The target is a DUF4148 domain-containing protein: MRVHNFCAALVTAAVLASGALPAGADEYFGSYVARLSPDDHRASDNYPLDNAAQVVRQDRANYHKFGVVDSEDDDDPWFGTAEARAQMQRMLERPGAIDGPTRQAIMNGTPLVEVQVYSRSLRVLLLR

Starting antibody Fv, with heavy (H:) and light (L:) chains each numbered sequentially: VH: EVTLKESGPALVKPTQTLTLTCTFSGFSLSEKFTAVGWIRQPPGKALEWLANILRNDKKDYNPSLKNRLTISKDTSKNQVVLTMTNMDPVDTATYYCARITKKGLDVWGQGTMVTVSS VL: DIQMTQSPSSLSASVGDRVTITCLASEDIFNSLAWYQQKPGKAPKLLIYAASNLESGVPSRFSGSGSGTDYTLTISSLQPEDFATYYCQQDEEAPLTFGGGTKVEIK

Backbone model:
Amino acid sequence: MRVHNFCAALVTAAVLASGALPAGADEYFGSYVARLSPDDHRASDNYPLDNAAQVVRQDRANYHKFGVVDSEDDDDPWFGTAEARAQMQRMLERPGAIDGPTRQAIMNGTPLVEVQVYSRSLRVLLLR
Amino acid sequence: EVTLKESGPALVKPTQTLTLTCTFSGFSLSEKFTAVGWIRQPPGKALEWLANILRNDKKDYNPSLKNRLTISKDTSKNQVVLTMTNMDPVDTATYYCARITKKGLDVWGQGTMVTVSS
Amino acid sequence: DIQMTQSPSSLSASVGDRVTITCLASEDIFNSLAWYQQKPGKAPKLLIYAASNLESGVPSRFSGSGSGTDYTLTISSLQPEDFATYYCQQDEEAPLTFGGGTKVEIK
């Protein structure tokens, strides 16, 4: 069975690890590639911090609501529900998930990125 | 000008299958961020979403009705078809099709009333 | 699934009154919220999209606000033509869900 809820999958793995075990066990689950198009950029009026996380979340919302809209966009098994995308955004807002240069590329353009999914974290890599 | 129009029978007997066709113009299901959906409204009651079909043929169904619903499209004819099996008098409603964009259900058909009775 | 709770179910107001209708989502919908107006015998009409954006041709007395789970439609000065039923609807995830509707009656 493919995991459709990132929060549920992480909670399942995290339940085994969350009993005060070492936090360093951050297992790689996979990644997806996406073009962060102009349509993924929401109008922001009161969120001056980490709008890049909102753009990345919005890309997955658009993908799962409307299907493939760019030939460079991958499917993902993790972010198909509103709850999973909410957790995704919270994880992307953490320090280290999106570095400064990548954040600027997201906010100022339409970069191609790889979103790497770990059991307890997300990382966004600028591809071009 | 974007328009959608529902067609199908006005009267259906209990247990029969309802087939509704949405014919639209002024847009194509090949366009980005575009889908077509079906919504119904029993007389005097709230709107209830039934199903969507996206340009990549992804289909979403109301889970309370999913075993009874089938949605399909013919992009070349600008048509979307909904079938609903095992009709019951409680399914008496006005049935709408609508265009779905990032704005939501931004253009609606006029609706077609379907009465289910013996 | 996301439930939408809309209140009040009905209200009666005078021309010129300020009318407020609320919609609560069972979880964060990231402003993926639309408001529709439906007059008797007619199809619904989109008023507000993405929580706060006014659809083209809609009078400026209509406005939408809110975020997260709490959303509001406001009619700043009620007019006779605003007699209708109003629905909120989320489109953040399928199944798409509507509020129960608010019937606005004009005295």

Every structure and outcome here is a model's prediction, not an experimental measurement.

## Trial 1: H:F33->Y

With H:F33->Y in CDR-H1, the predicted interaction is essentially undisturbed. Both rings lie against target D39, N62, F66 and V69. Tyrosine adds a hydrogen bond to D39, but this may only repay the cost of taking its hydroxyl out of water. The starting design remains the current lead.

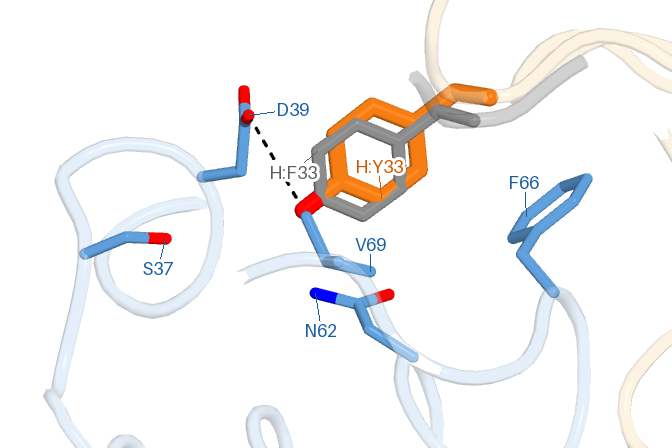
H:F33->Y beside target D39, N62, F66 and V69, with the old side chain gray, the new one orange and target residues blue. The close-ups each come from a single predicted structure, whose polar contacts are dashed; the discussion ignores those that don't recur across predictions.

## Trial 2: H:F33->W, H:L54->F, L:F30->Y

Under the variant combining H:F33->W, H:L54->F and L:F30->Y, binding is expected to be strongly disfavoured. The enlarged heavy-chain residues still meet target F66, but the binder settles differently, and L:Y30 touches target A82 where phenylalanine lay against R57 and A86. The added bulk may be hard to accommodate, though no single mutation can be blamed.

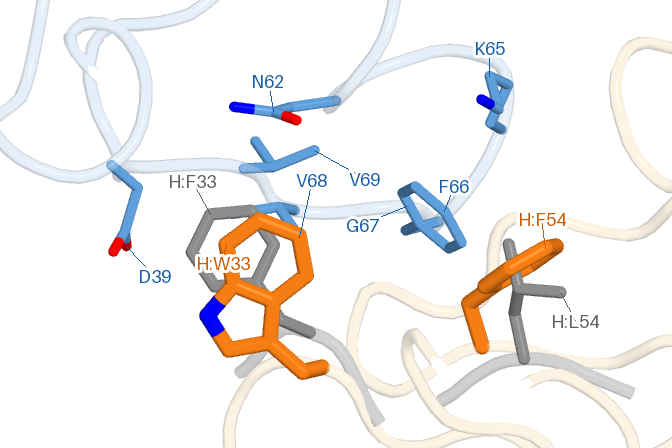
H:F33->W and H:L54->F with target D39, N62 and K65 through V69.

## Trial 3: H:A35->L

Variant H:A35->L, modelled against the target, shows a gain in affinity. Alanine at this CDR-H1 position makes no lasting contact, whereas leucine reaches target F66, probably burying more of its hydrophobic ring. Nearby, H:L54 gains contact with target G67, and H:R55 forms a backbone-to-backbone hydrogen bond with F66. This design becomes the current lead.

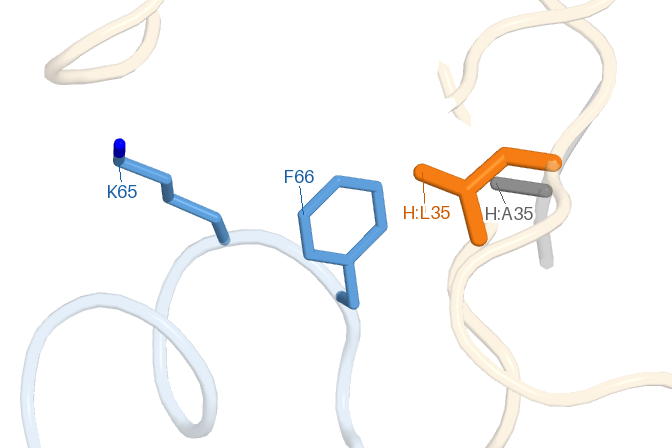
H:A35->L beside target K65 and F66.

## Trial 4: L:L96->D

The mutation L:L96->D in CDR-L3 leaves the computed interaction much as it was. Neither side chain holds a steady contact with the target, so the new charge has no evident partner there. L:A50 comes to rest against target S44 and D45 without clear benefit, and the mutation is not kept.

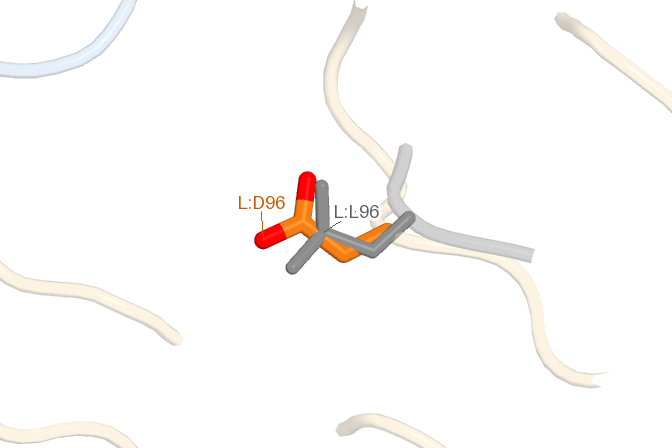
L:L96->D, with no target residue close enough to be drawn.

## Trial 5: H:T34->L, L:A50->Q

With H:T34->L and L:A50->Q together, interaction is predicted to be disfavoured. H:L34 only grazes target F66, as threonine did, while L:Q50 in CDR-L2 makes fuller contact with target S44. However, H:L54 leaves target K65 and G67, and H:R55 loses its backbone bond. Whether these losses cause the decline is uncertain. The current lead stands.

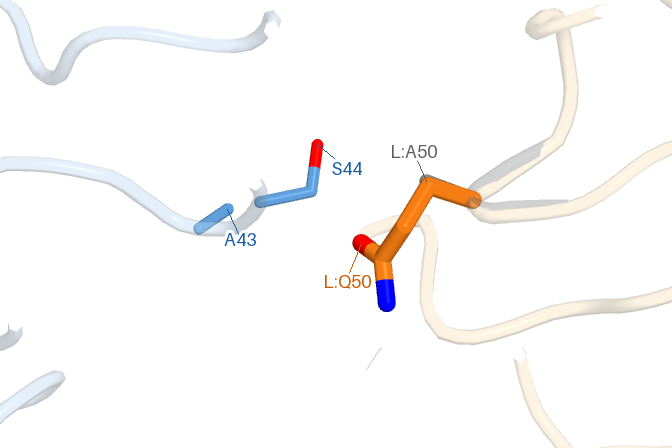
L:A50->Q beside target A43 and S44.

## Trial 6: L:E92->Y

Variant L:E92->Y gives a large loss in predicted affinity. In the current lead, this CDR-L3 glutamate forms salt bridges with target R57, K65 and R85, touches A82, and bonds to R85 through its backbone. With tyrosine, the binder cannot be placed reliably. A bulky, neutral ring is presumably a poor substitute for a carboxylate among these positive charges.

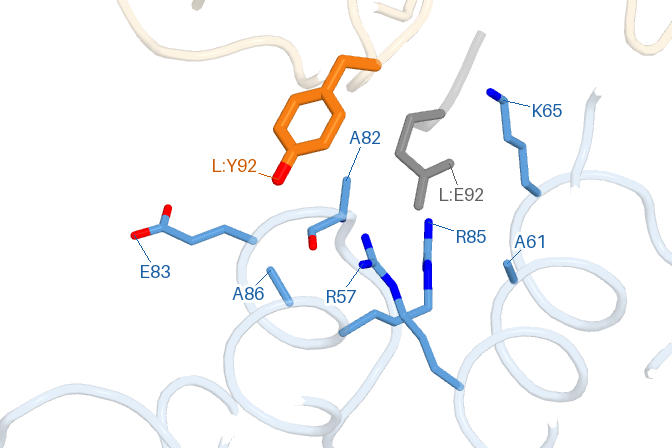
L:E92->Y among target R57, K65, A82 and R85.

## Trial 7: H:L35->I, L:E92->Q

Due to H:L35->I and L:E92->Q, the modelled interaction is severely undermined. H:I35 still meets target F66. L:Q92 keeps the contact with target A82 and the backbone bond to R85, but the salt bridges vanish. Because glutamine is nearly glutamate's shape, lost charge is the likeliest explanation, although the isoleucine may contribute.

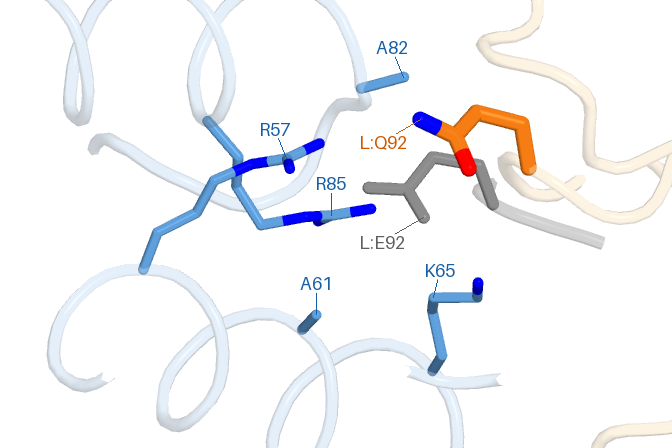
L:E92->Q among target R57, K65, A82 and R85.

## Trial 8: H:L54->T

Under the H:L54->T variant, binding is expected to be largely unaffected. The smaller CDR-H2 residue retains target F66 but gives up K65 and G67. The H:R55 backbone bond also goes, while H:K58 bonds to the backbone of target H64. Either the exchange is even or these contacts matter little. The current lead keeps leucine.

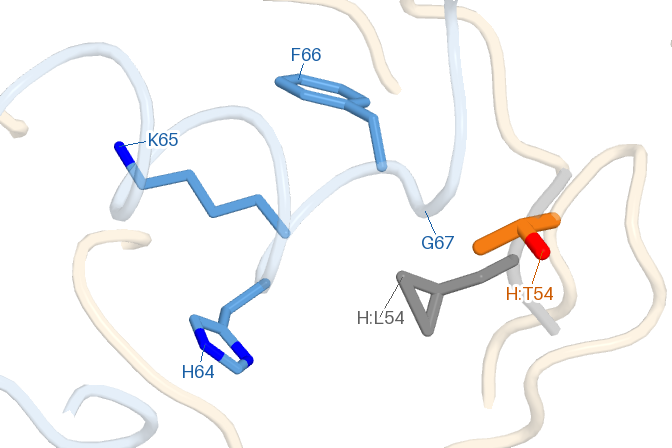
H:L54->T beside target H64, K65, F66 and G67.

## Trial 9: H:R55->Y, L:E27->V, L:F30->K

The variant carrying H:R55->Y, L:E27->V and L:F30->K shows a steep loss in computed affinity. H:Y55 bonds to the target backbone at V68 rather than F66, and neighbouring CDR-H2 contacts lapse. L:V27 removes a negative charge near target E83, which would ordinarily help. L:K30 trades contact with target A86 for a hydrogen bond to Q89 and sets a positive charge beside R57. Repulsion there is plausible, but the effects cannot be separated.

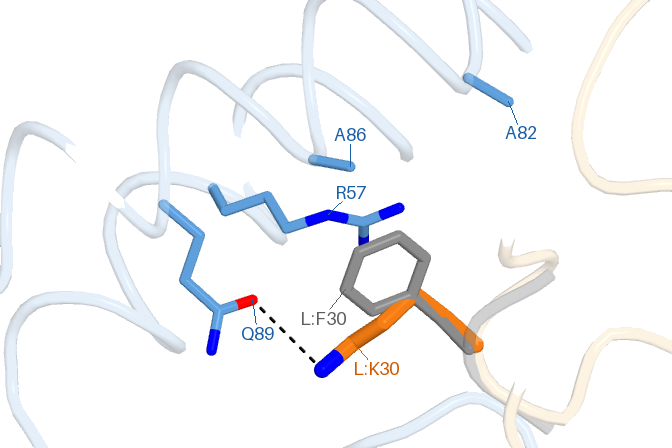
L:F30->K with target R57, A82, A86 and Q89.

## Trial 10: H:R55->A

After H:R55->A, the predicted interaction is practically undisturbed. The backbone bond to target F66 disappears, as do nearby CDR-H2 contacts with target K65 and G67. This part of the interface therefore seems dispensable, and the similar losses in trial 5 probably do not explain that result. The current lead is unchanged.

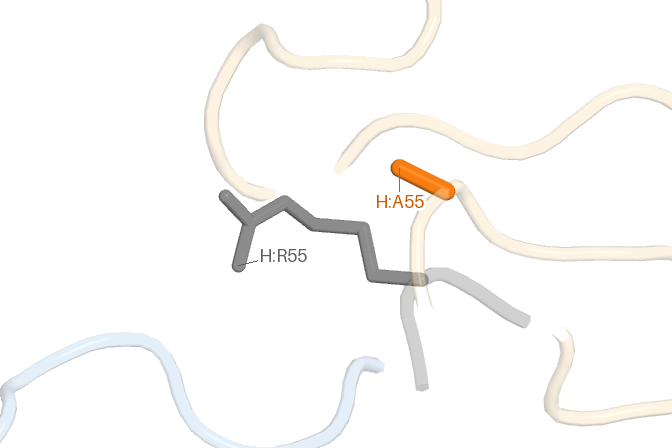
H:R55->A, with the old binder superimposed on the new pose and no target residue near enough to draw.

## Trial 11: H:K32->E, H:K102->P, L:F30->I

With H:K32->E, H:K102->P and L:F30->I, binding is predicted to be heavily disfavoured. Beforehand, H:K32 brushes target D39, H:K102 in CDR-H3 rests on target F66, and L:F30 covers target R57 and A86. The variant has no dependable bound arrangement, so its contacts offer no explanation. Glutamate might repel D39, proline might distort the loop, or isoleucine might fit less well than a flat ring.

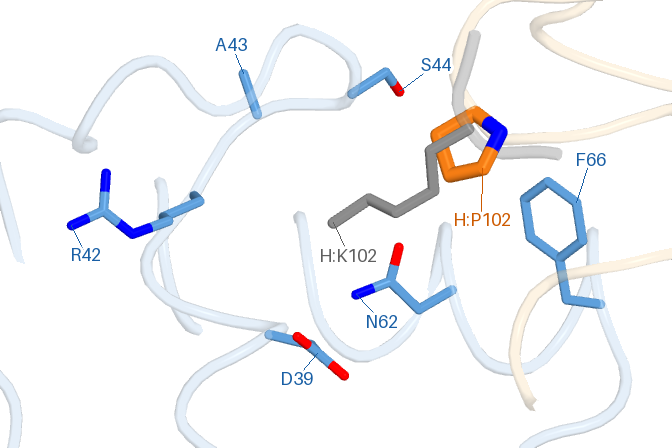
H:K102->P with target D39, R42, S44 and F66.

## Trial 12: H:K32->P, H:F33->Y, H:L54->I

Modelled against the target, the combination of H:K32->P, H:F33->Y and H:L54->I brings no real change in affinity. H:P32 meets target V69, H:Y33 exchanges target N62 for V69 while keeping D39 and F66, and H:I54 retains only target F66. Modest rearrangement seems tolerable here, and none of these mutations is carried forward from this trial.

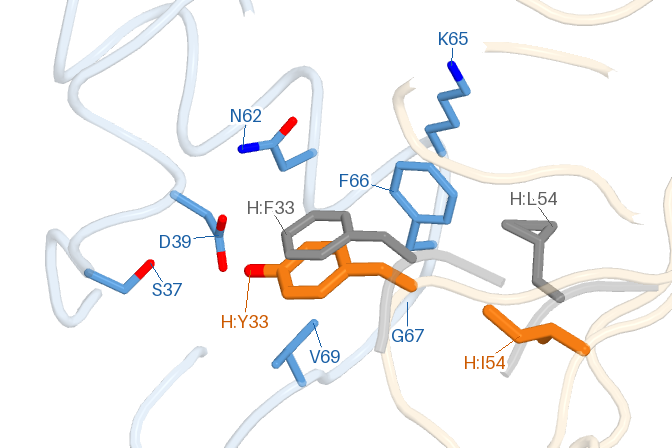
H:F33->Y and H:L54->I with target D39, N62, F66 and V69.

## Trial 13: H:F33->Y, L:L96->D

Due to H:F33->Y and L:L96->D, the predicted interaction is reinforced. Tyrosine keeps target D39, N62 and F66 and adds V68, while L:D96, like leucine, has no consistent target partner. Each mutation was neutral alone, although the tyrosine was tested singly only before H:L35 was present. The contacts do not clearly explain the joint gain. Both mutations enter the current lead.

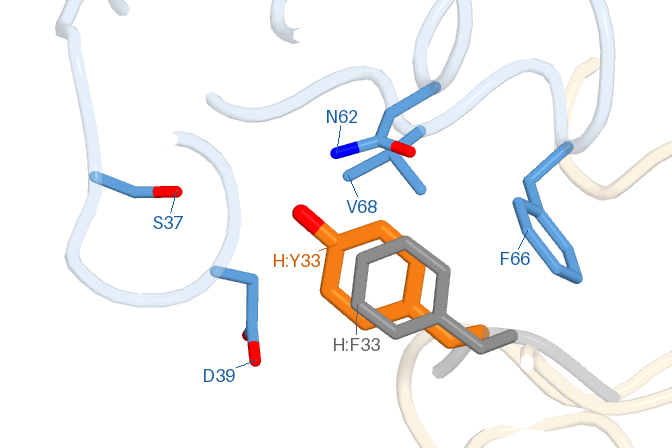
H:F33->Y beside target D39, N62, F66 and V68.

## Trial 14: H:L54->N, L:E92->Y, L:E93->H

Under the variant with H:L54->N, L:E92->Y and L:E93->H, interaction is expected to be sharply disfavoured. In the current lead, H:L54 touches target K65 through G67, L:E92 pairs with target R57 and R85, and L:E93 meets target T81 and the backbone of A82. The variant yields no trustworthy complex. L:E92->Y did the same alone in trial 6, so little can be inferred about its companions.

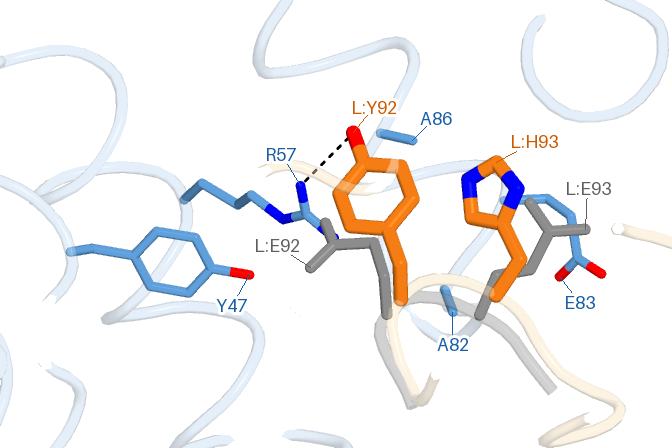
L:E92->Y and L:E93->H near target Y47, R57, A82 and E83, with the old binder superimposed on the new pose.

## Trial 15: L:N31->I, L:N53->R, L:D91->G

The variant bearing L:N31->I, L:N53->R and L:D91->G shows a gain in computed affinity. In CDR-L1, L:I31 lies against target A43 and Y47, where asparagine had no stable contact. In CDR-L2, L:N53 only skimmed target D45, but the longer arginine reaches N46 and Y47 and bonds to the N46 backbone. L:G91 replaces a salt bridge to target K65 with a backbone hydrogen bond.

H:K102 also gains a bond to the backbone of target R42, and L:F30 reaches target L49, while some CDR-H2 contacts lapse. Wider coverage of this target loop plausibly explains the gain, though no mutation is isolated. All three join the current lead.

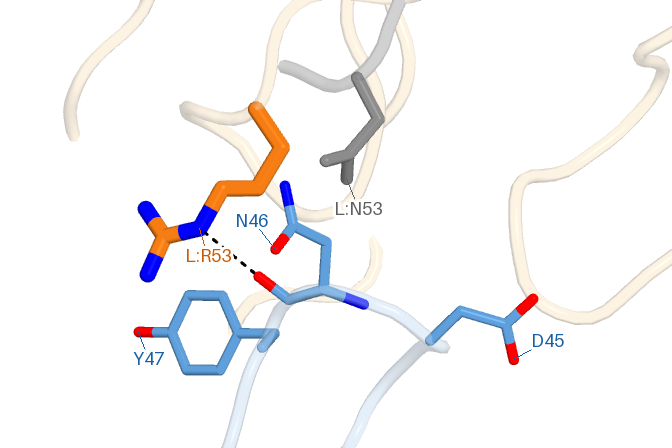
L:N53->R beside target D45, N46 and Y47.

## Trial 16: H:K102->Y, L:Y49->P

Due to H:K102->Y and L:Y49->P, the modelled interaction is greatly undermined. H:Y102 keeps target S44 and bonds to D45, but loses lysine's contact with F66 and its bonds to the D39 and R42 backbones. Framework residue L:P49 no longer reaches target S44. L:A50 also leaves target Y47, and L:D96 loses a salt bridge that it makes with target K65 in the current lead. A new salt bridge from H:K103 to target D45 evidently cannot compensate, and either mutation could be responsible.

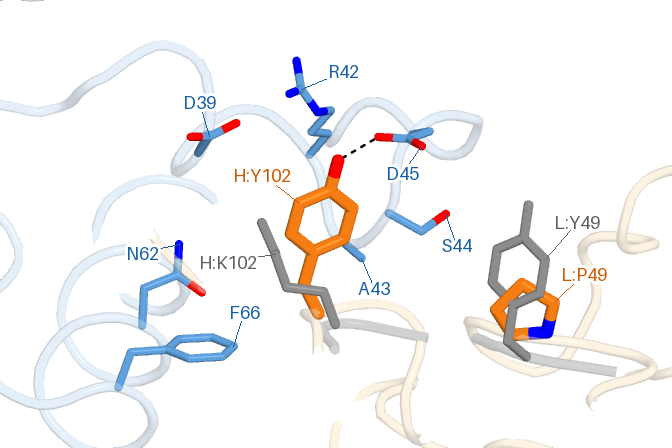
H:K102->Y and L:Y49->P with target D39, R42, S44, D45 and F66.

## The final design and what the target favours

The best design is that of trial 15: VH: EVTLKESGPALVKPTQTLTLTCTFSGFSLSEKYTLVGWIRQPPGKALEWLANILRNDKKDYNPSLKNRLTISKDTSKNQVVLTMTNMDPVDTATYYCARITKKGLDVWGQGTMVTVSS VL: DIQMTQSPSSLSASVGDRVTITCLASEDIFISLAWYQQKPGKAPKLLIYAASRLESGVPSRFSGSGSGTDYTLTISSLQPEDFATYYCQQGEEAPDTFGGGTKVEIK

It carries H:F33->Y, H:A35->L, L:N31->I, L:N53->R, L:D91->G and L:L96->D. Its interface is confidently modelled, and its predicted binding is far better than that of the starting design.

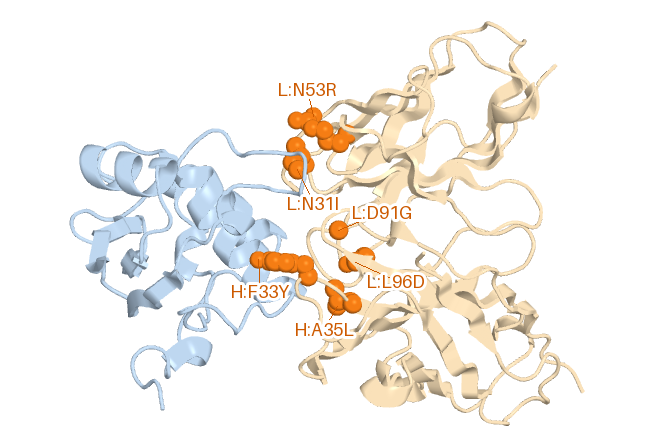
The final complex, with the target pale blue, the binder pale orange and side chains that differ from the start as orange spheres.

The predictions most clearly favour a negative charge at L:E92, facing target R57 and R85. They also favour hydrophobic cover for target F66, supplied by the aliphatic H:L35 and the aromatic H:Y33. CDR-H2 is more forgiving, accepting threonine in place of H:L54 or alanine in place of H:R55.

Other preferences rest on combined mutations and are less certain. The target loop from R42 to L49 appears to suit hydrophobic residues at L:F30 and L:I31, a ring at L:Y49, and long hydrogen-bond donors at H:K102 and L:R53. In the final design, the acidic L:D96 partners target K65.

The predictions argue against neutral replacements for L:E92, and against enlarging H:F33, H:L54 and L:F30 together. They also suggest caution with proline in place of H:K102 or L:Y49, and more broadly with replacing L:F30 or H:K102, since every variant that does so is predicted to bind far worse.